# Substitutions in a nanobody against a Rathayibacter DUF222 domain-containing protein

Target sequence: MGTIDACRLLADRVEALAASDPPPRALIRAVARDIAGIRGGFLGPLDLLSGGRNRIRGRGFAEPYDDDTRGQARHFAGVAGATLHLGGPLAHLLLRTVGGDAAGSADDRLTRRAVEWSRLLRRGRLPVGDAGEWIRREICDCG

Starting nanobody, numbered sequentially along the chain: QVQLQESGGGLVQAGGSLRLSCAASGNSISNDTIGWYRQAPGKEREFVAAIADGDRTAYADSVKGRFTISRDNAKNTVYLQMNSLKPEDTAVYYCASAESGYWGQGTQVTVSS

All structures and outcomes here are computed predictions, plausible but unverified by measurement.

## Round 1: A52->W, A58->F

What would you expect A52->W and A58->F to do to binding strength?

Prediction: Probably strengthen it, and this variant becomes the parent. Both CDR2 alanines touch target L49, and A58 also meets L93. The rings keep those contacts and reach target R96, while F58 adds H92. A hydrogen bond to the L49 backbone passes from binder R56 to W52. Together, the larger side chains likely cover this hydrophobic surface better.

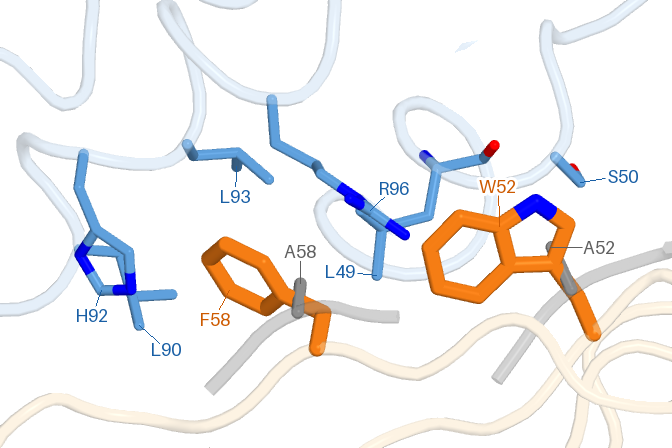
A52->W and A58->F, old side chains gray and new orange, with target L49, H92, L93 and R96 in blue. These views use one predicted model apiece and draw its polar contacts as dashes; the text goes by what most predictions agree on, which may be fewer bonds.

## Round 2: G35->P, F58->S, Y59->N, G101->L

How do these substitutions affect recognition of the target?

Prediction: Recognition suffers greatly, and no reliable complex emerges. Serine removes the ring lying against target L49, H92, L93 and R96, while proline may distort the binder strand near target L46. Their effects cannot be separated from those of the other changes.

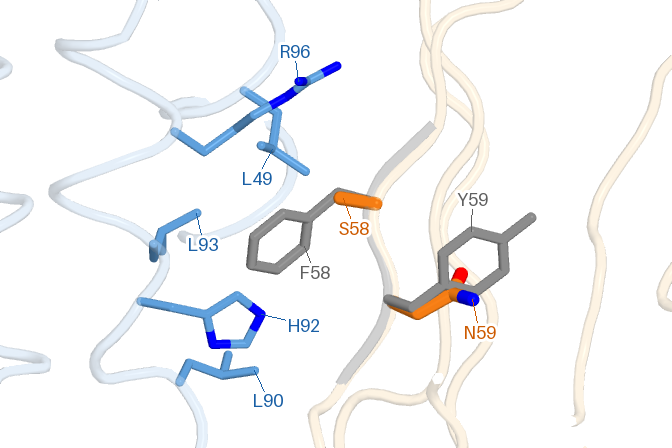
F58->S and Y59->N, overlaid on the parent's pose, with target L49, H92 and L93.

## Round 3: T33->H, A96->L

Do T33->H and A96->L raise, lower or preserve binding?

Prediction: They lower it sharply. In the parent, T33 rests against target L46, and A96 grazes L43 and L46. Both replacements are larger, but the variant's placement is too uncertain to show what goes amiss.

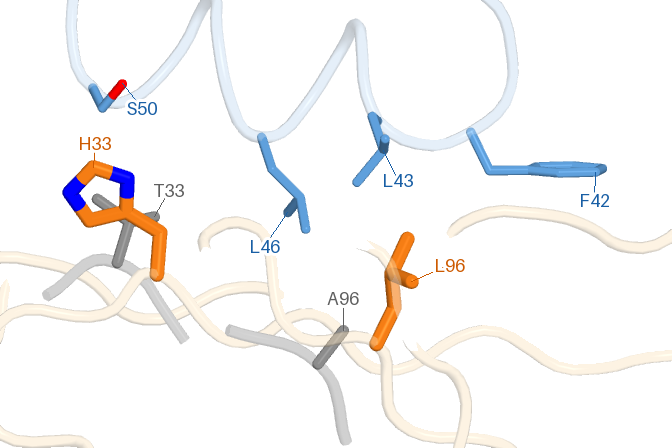
A96->L and T33->H with target F42, L43, L46 and S50.

## Round 4: T33->H, W52->M

How do T33->H and W52->M affect the thermodynamic favourability of binding?

Prediction: It goes down steeply, with no dependable binding position. The pair alters the contact with target L46 and removes the tryptophan that hydrogen-bonds to the L49 backbone. T33->H recurs from round 3, but neither round isolates it.

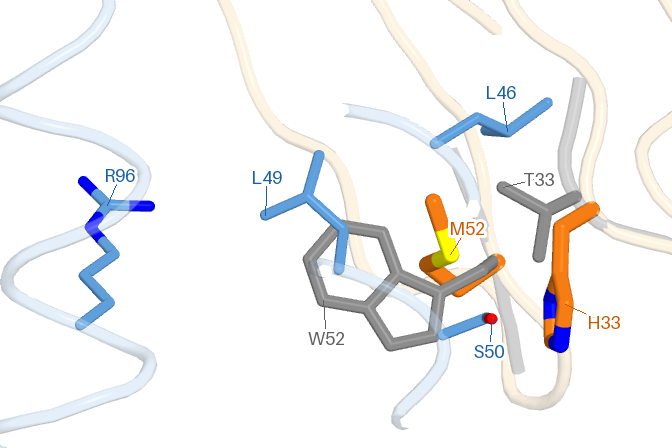
W52->M and T33->H with target L46, L49, S50 and R96.

## Round 5: A50->F, W52->F, F58->I, A96->L

Does this set compromise binding relative to the parent?

Prediction: Yes, severely. Binder A50 lies at the edge of contact with target L46 and L49, where phenylalanine may be too bulky, and both neighbouring rings over L49 change too. Without a trustworthy complex, crowding remains a guess.

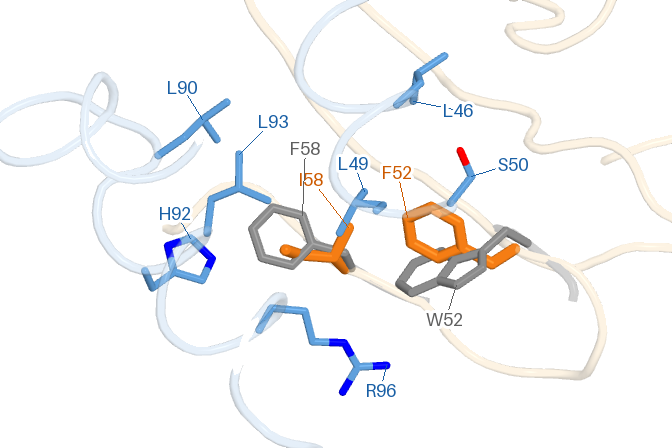
F58->I and W52->F, overlaid on the parent's pose, with target L49, L93 and R96.

## Round 6: S28->D, A96->L

Do S28->D and A96->L hurt or help binding?

Prediction: They help, and both are carried forward. Where alanine only brushes target L43 and L46, binder L96 in CDR3 nestles against F42, L43 and L46. Binder W52 gains target S50 and D61 gains H92, while Y37 loses L46 and W103 loses L43. Position 28 has no steady contact before or after, so better hydrophobic filling by leucine is the likelier explanation, though it is not tested alone.

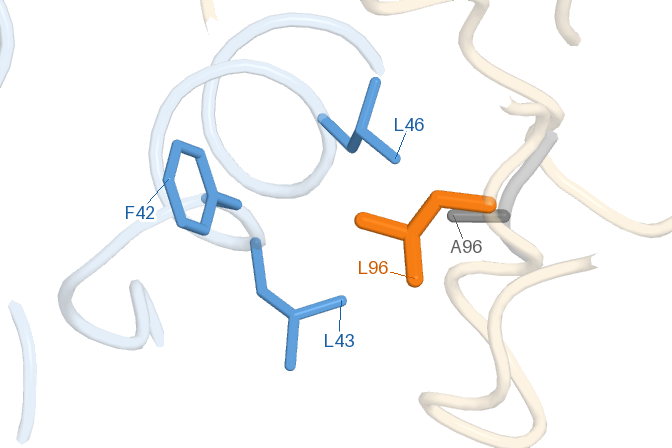
A96->L with target F42, L43 and L46.

## Round 7: G35->Y, W52->L, F58->Y, L96->M

What, if anything, should these substitutions do to binding strength?

Prediction: Probably weaken it greatly, leaving the docking unresolved. Tyrosine may not fit where G35 skims target L46, and leucine cannot supply tryptophan's hydrogen bond to target L49. The other changes may also contribute.

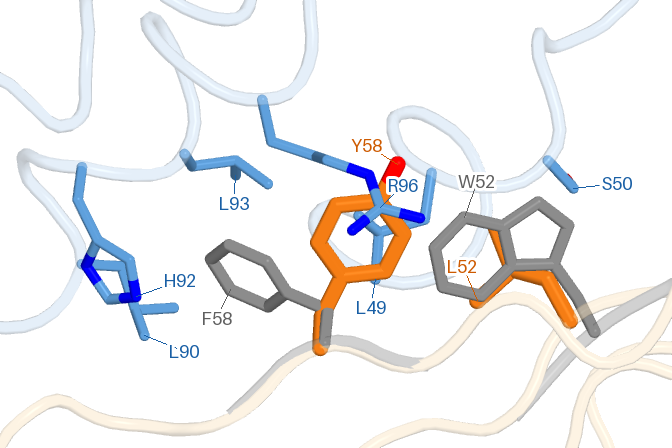
F58->Y and W52->L, overlaid on the parent's pose, with target L49, L93 and R96.

## Round 8: W52->M, G54->R

What effect do W52->M and G54->R have on recognition?

Prediction: Recognition looks essentially the same, so the parent stays. M52 keeps contact with target L49 but gives up the hydrogen bond, S50 and R96. Neither glycine nor arginine at binder position 54 steadily touches the target. Tryptophan's extra contacts therefore seem dispensable in this pairing.

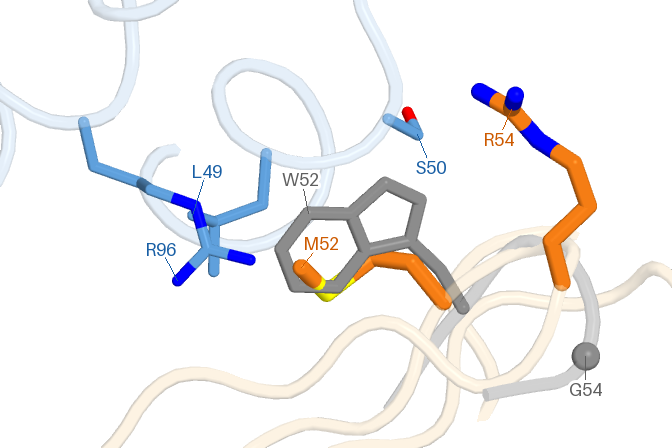
W52->M and G54->R with target L49, S50 and R96.

## Round 9: T33->H, D55->G

Is binding raised, lowered or preserved by T33->H and D55->G?

Prediction: It is lowered substantially, with no convincing complex. The parent's T33 meets target L46, while D55 has no lasting contact. Histidine may be hard to accommodate in this setting, but the contacts do not establish why.

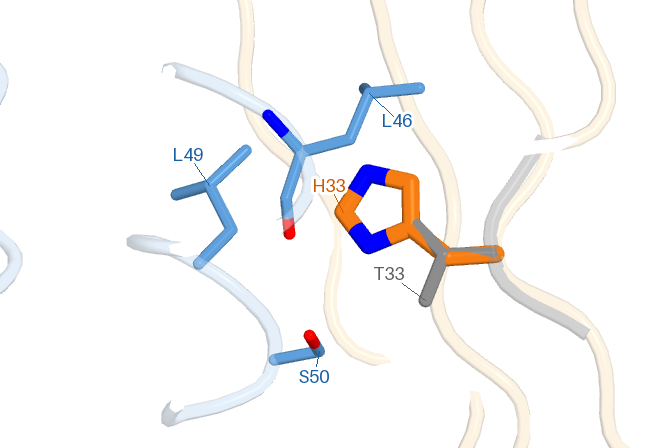
T33->H, overlaid on the parent's pose, with target L46, L49 and S50.

## Round 10: W52->Y, R56->E

How does the favourability of binding respond to W52->Y and R56->E?

Prediction: It drops a long way. Binder R56 sits near the similarly charged target R96, so glutamate looks attractive, yet the variant cannot be placed reliably. Tyrosine may fail to reproduce W52's fit against target L49 and S50, or the charge reversal may disturb CDR2.

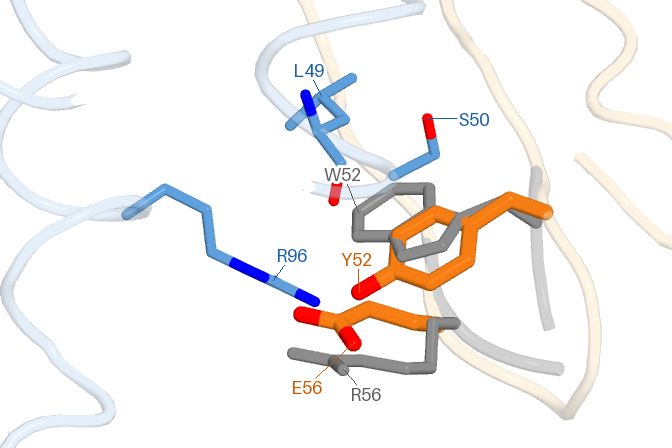
W52->Y and R56->E, overlaid on the parent's pose, with target L49, S50 and R96.

## Round 11: W52->N, F58->L, L96->A, G101->D

Is binding compromised by these substitutions?

Prediction: Yes, heavily, and the binding mode becomes uncertain. The side chains covering target L49, L93 and the patch around F42 all shrink, and a charge arrives near target L43. Lost hydrophobic coverage is a plausible collective cause.

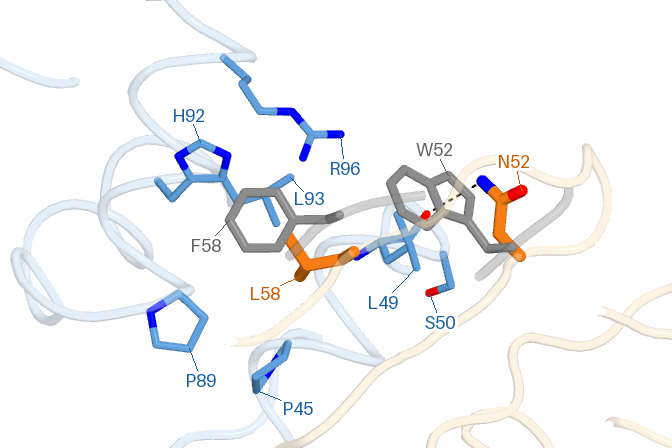
F58->L and W52->N with target L49, H92, L93 and R96.

## Round 12: Y59->W, S97->T

Would you say Y59->W and S97->T hurt or help binding?

Prediction: They hurt badly, leaving no credible arrangement. The parent's Y59 hydrogen-bonds to target H92 through its own backbone, and S97 only grazes target L43. These contacts do not explain so large a loss.

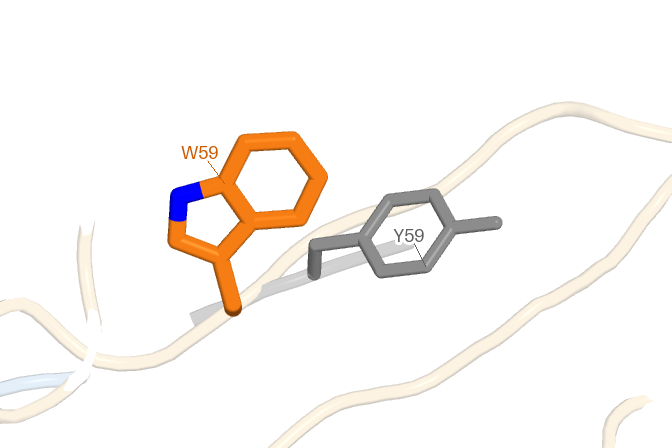
Y59->W, with no target residue close enough to draw.

## Round 13: W52->S, F58->Q

What do you expect W52->S and F58->Q to do to binding strength?

Prediction: Probably weaken it greatly. S52 still touches target L49, and Q58 touches L49, H92 and L93, but both lose R96, and position 52 loses S50 and its hydrogen bond. Binder F47 gains target P45, while D61 loses H92. Smaller polar groups likely bury the leucines poorly even while touching them.

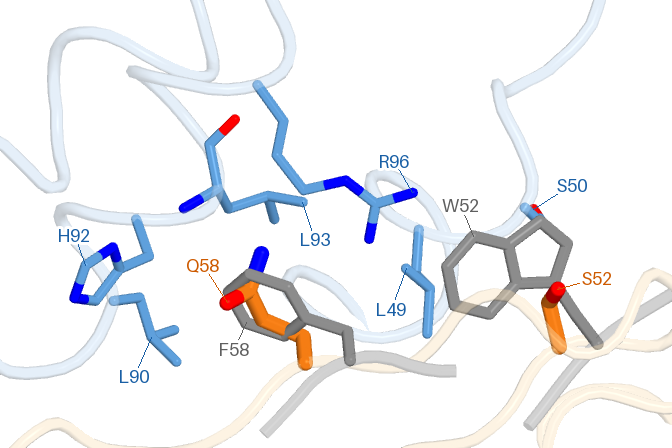
F58->Q and W52->S with target L49, H92, L93 and R96.

## Round 14: T33->V, F58->L, L96->A, G101->E

How well is the target recognised after these substitutions?

Prediction: Recognition suffers severely, with no settled complex. As in round 11, the binder gives up its ring over target L93 and its leucine against F42, and puts an acid near L43. The repetition casts suspicion on that combination without singling out a member.

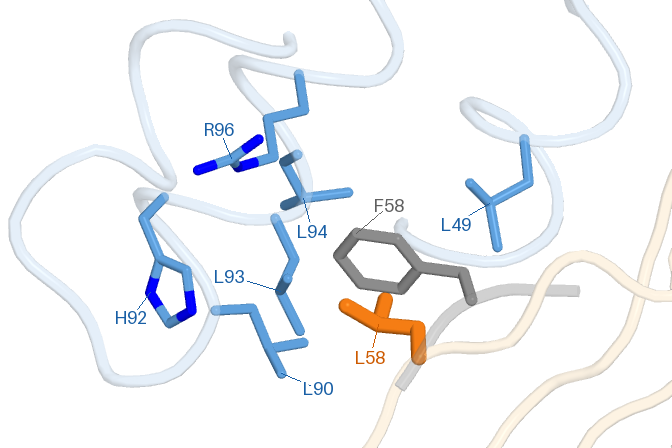
F58->L with target L49, H92, L93 and R96.

## Round 15: T33->H, W52->M, G54->R, D55->G

Does this set raise, lower or preserve binding?

Prediction: It raises it, and the variant becomes the parent. Binder position 33 switches from target L46 to S50, a polar partner suited to histidine. M52 holds L49 and S50 without the hydrogen bond or R96. Binder F58 trades target H92 and R96 for T97, and Y59 loses its bond to H92. Positions 54 and 55 still make no steady contact.

The same substitutions, taken in pairs in rounds 8 and 9, bring no gain. Perhaps flexible methionine and an altered CDR2 loop together make room for histidine.

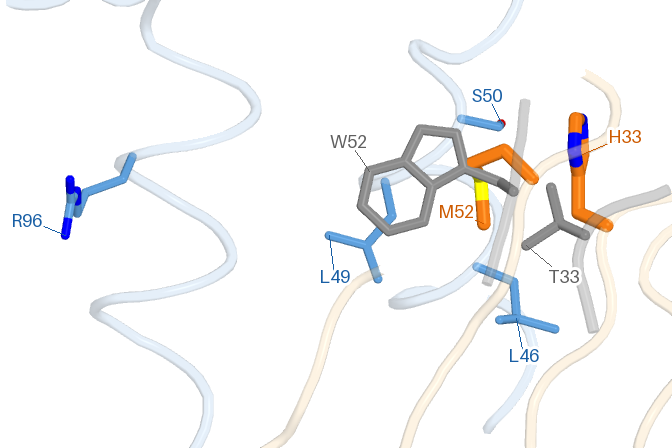
W52->M and T33->H with target L46, L49, S50 and R96.

## Round 16: G35->F, Y59->F, L96->F, E99->N

How do these substitutions affect the favourability of binding?

Prediction: It falls steeply, and the binder's position becomes doubtful. G35 and L96 both face target L46, so rings at both may overfill that space. The parent's Y59 scarcely reaches target L93 and E99 has no steady partner, though neither change can be excluded.

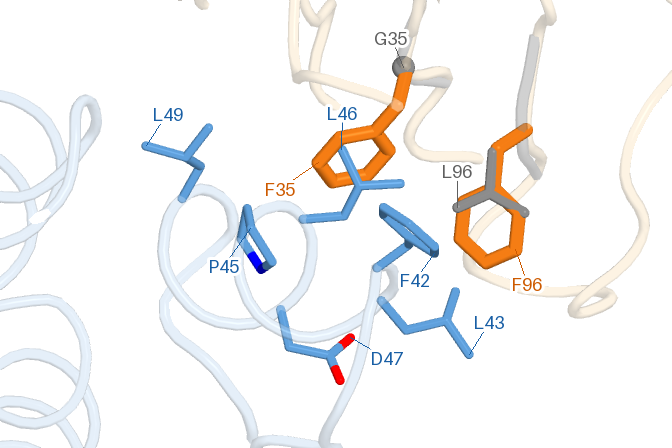
L96->F and G35->F, overlaid on the parent's pose, with target F42, L43 and L46.

## Round 17: G35->W, A98->Q

Do G35->W and A98->Q compromise binding relative to the parent?

Prediction: Yes, drastically, with no reliable docking. Binder A98 touches target L46 and hydrogen-bonds through its backbone to target R39. G35 also borders L46, so enlarging both may push the target away.

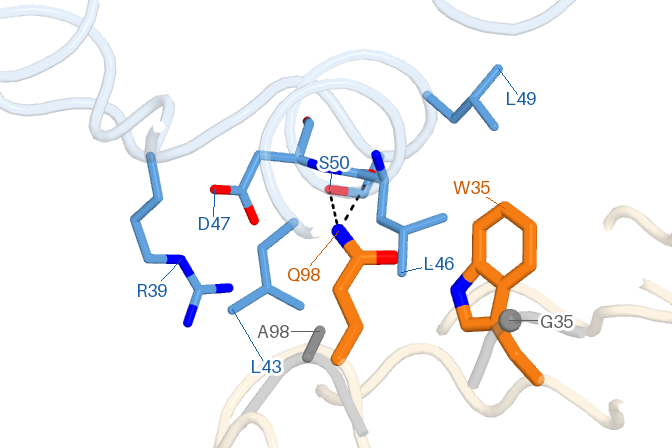
A98->Q and G35->W with target R39, L43, L46 and L49.

## What the target wants

The best design comes from round 15 and is predicted to bind far better than the start. It carries S28->D, T33->H, A52->M, G54->R, D55->G, A58->F and A96->L.

Final sequence: QVQLQESGGGLVQAGGSLRLSCAASGNDISNDHIGWYRQAPGKEREFVAAIMDRGRTFYADSVKGRFTISRDNAKNTVYLQMNSLKPEDTAVYYCLSAESGYWGQGTQVTVSS

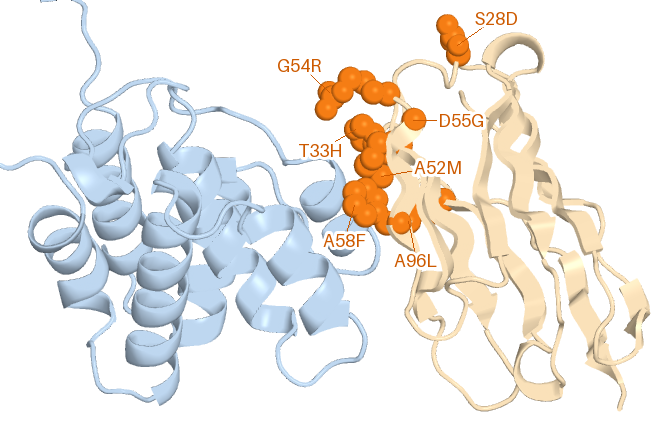
The final complex, target pale blue and binder pale orange, with side chains that differ from the start as orange spheres.

The predictions favour hydrophobic coverage of two patches. Around target F42, L43 and L46, they favour leucine at binder position 96, with framework Y37, R45 and W103 surrounding F42. Binder Y37 hydrogen-bonds to the F42 backbone, and the A98 backbone to target R39. Around target L49, L90 and L93, they favour binder F47, phenylalanine at 58, and tryptophan or methionine at 52. Histidine at 33 is favoured only alongside M52, R54 and G55 together.

The predictions disfavour small polar residues at 52 and 58, and every combination tried that replaces G35, Y59 or G101. Because those substitutions always come with others, these are cautions about combinations more than rules for single positions.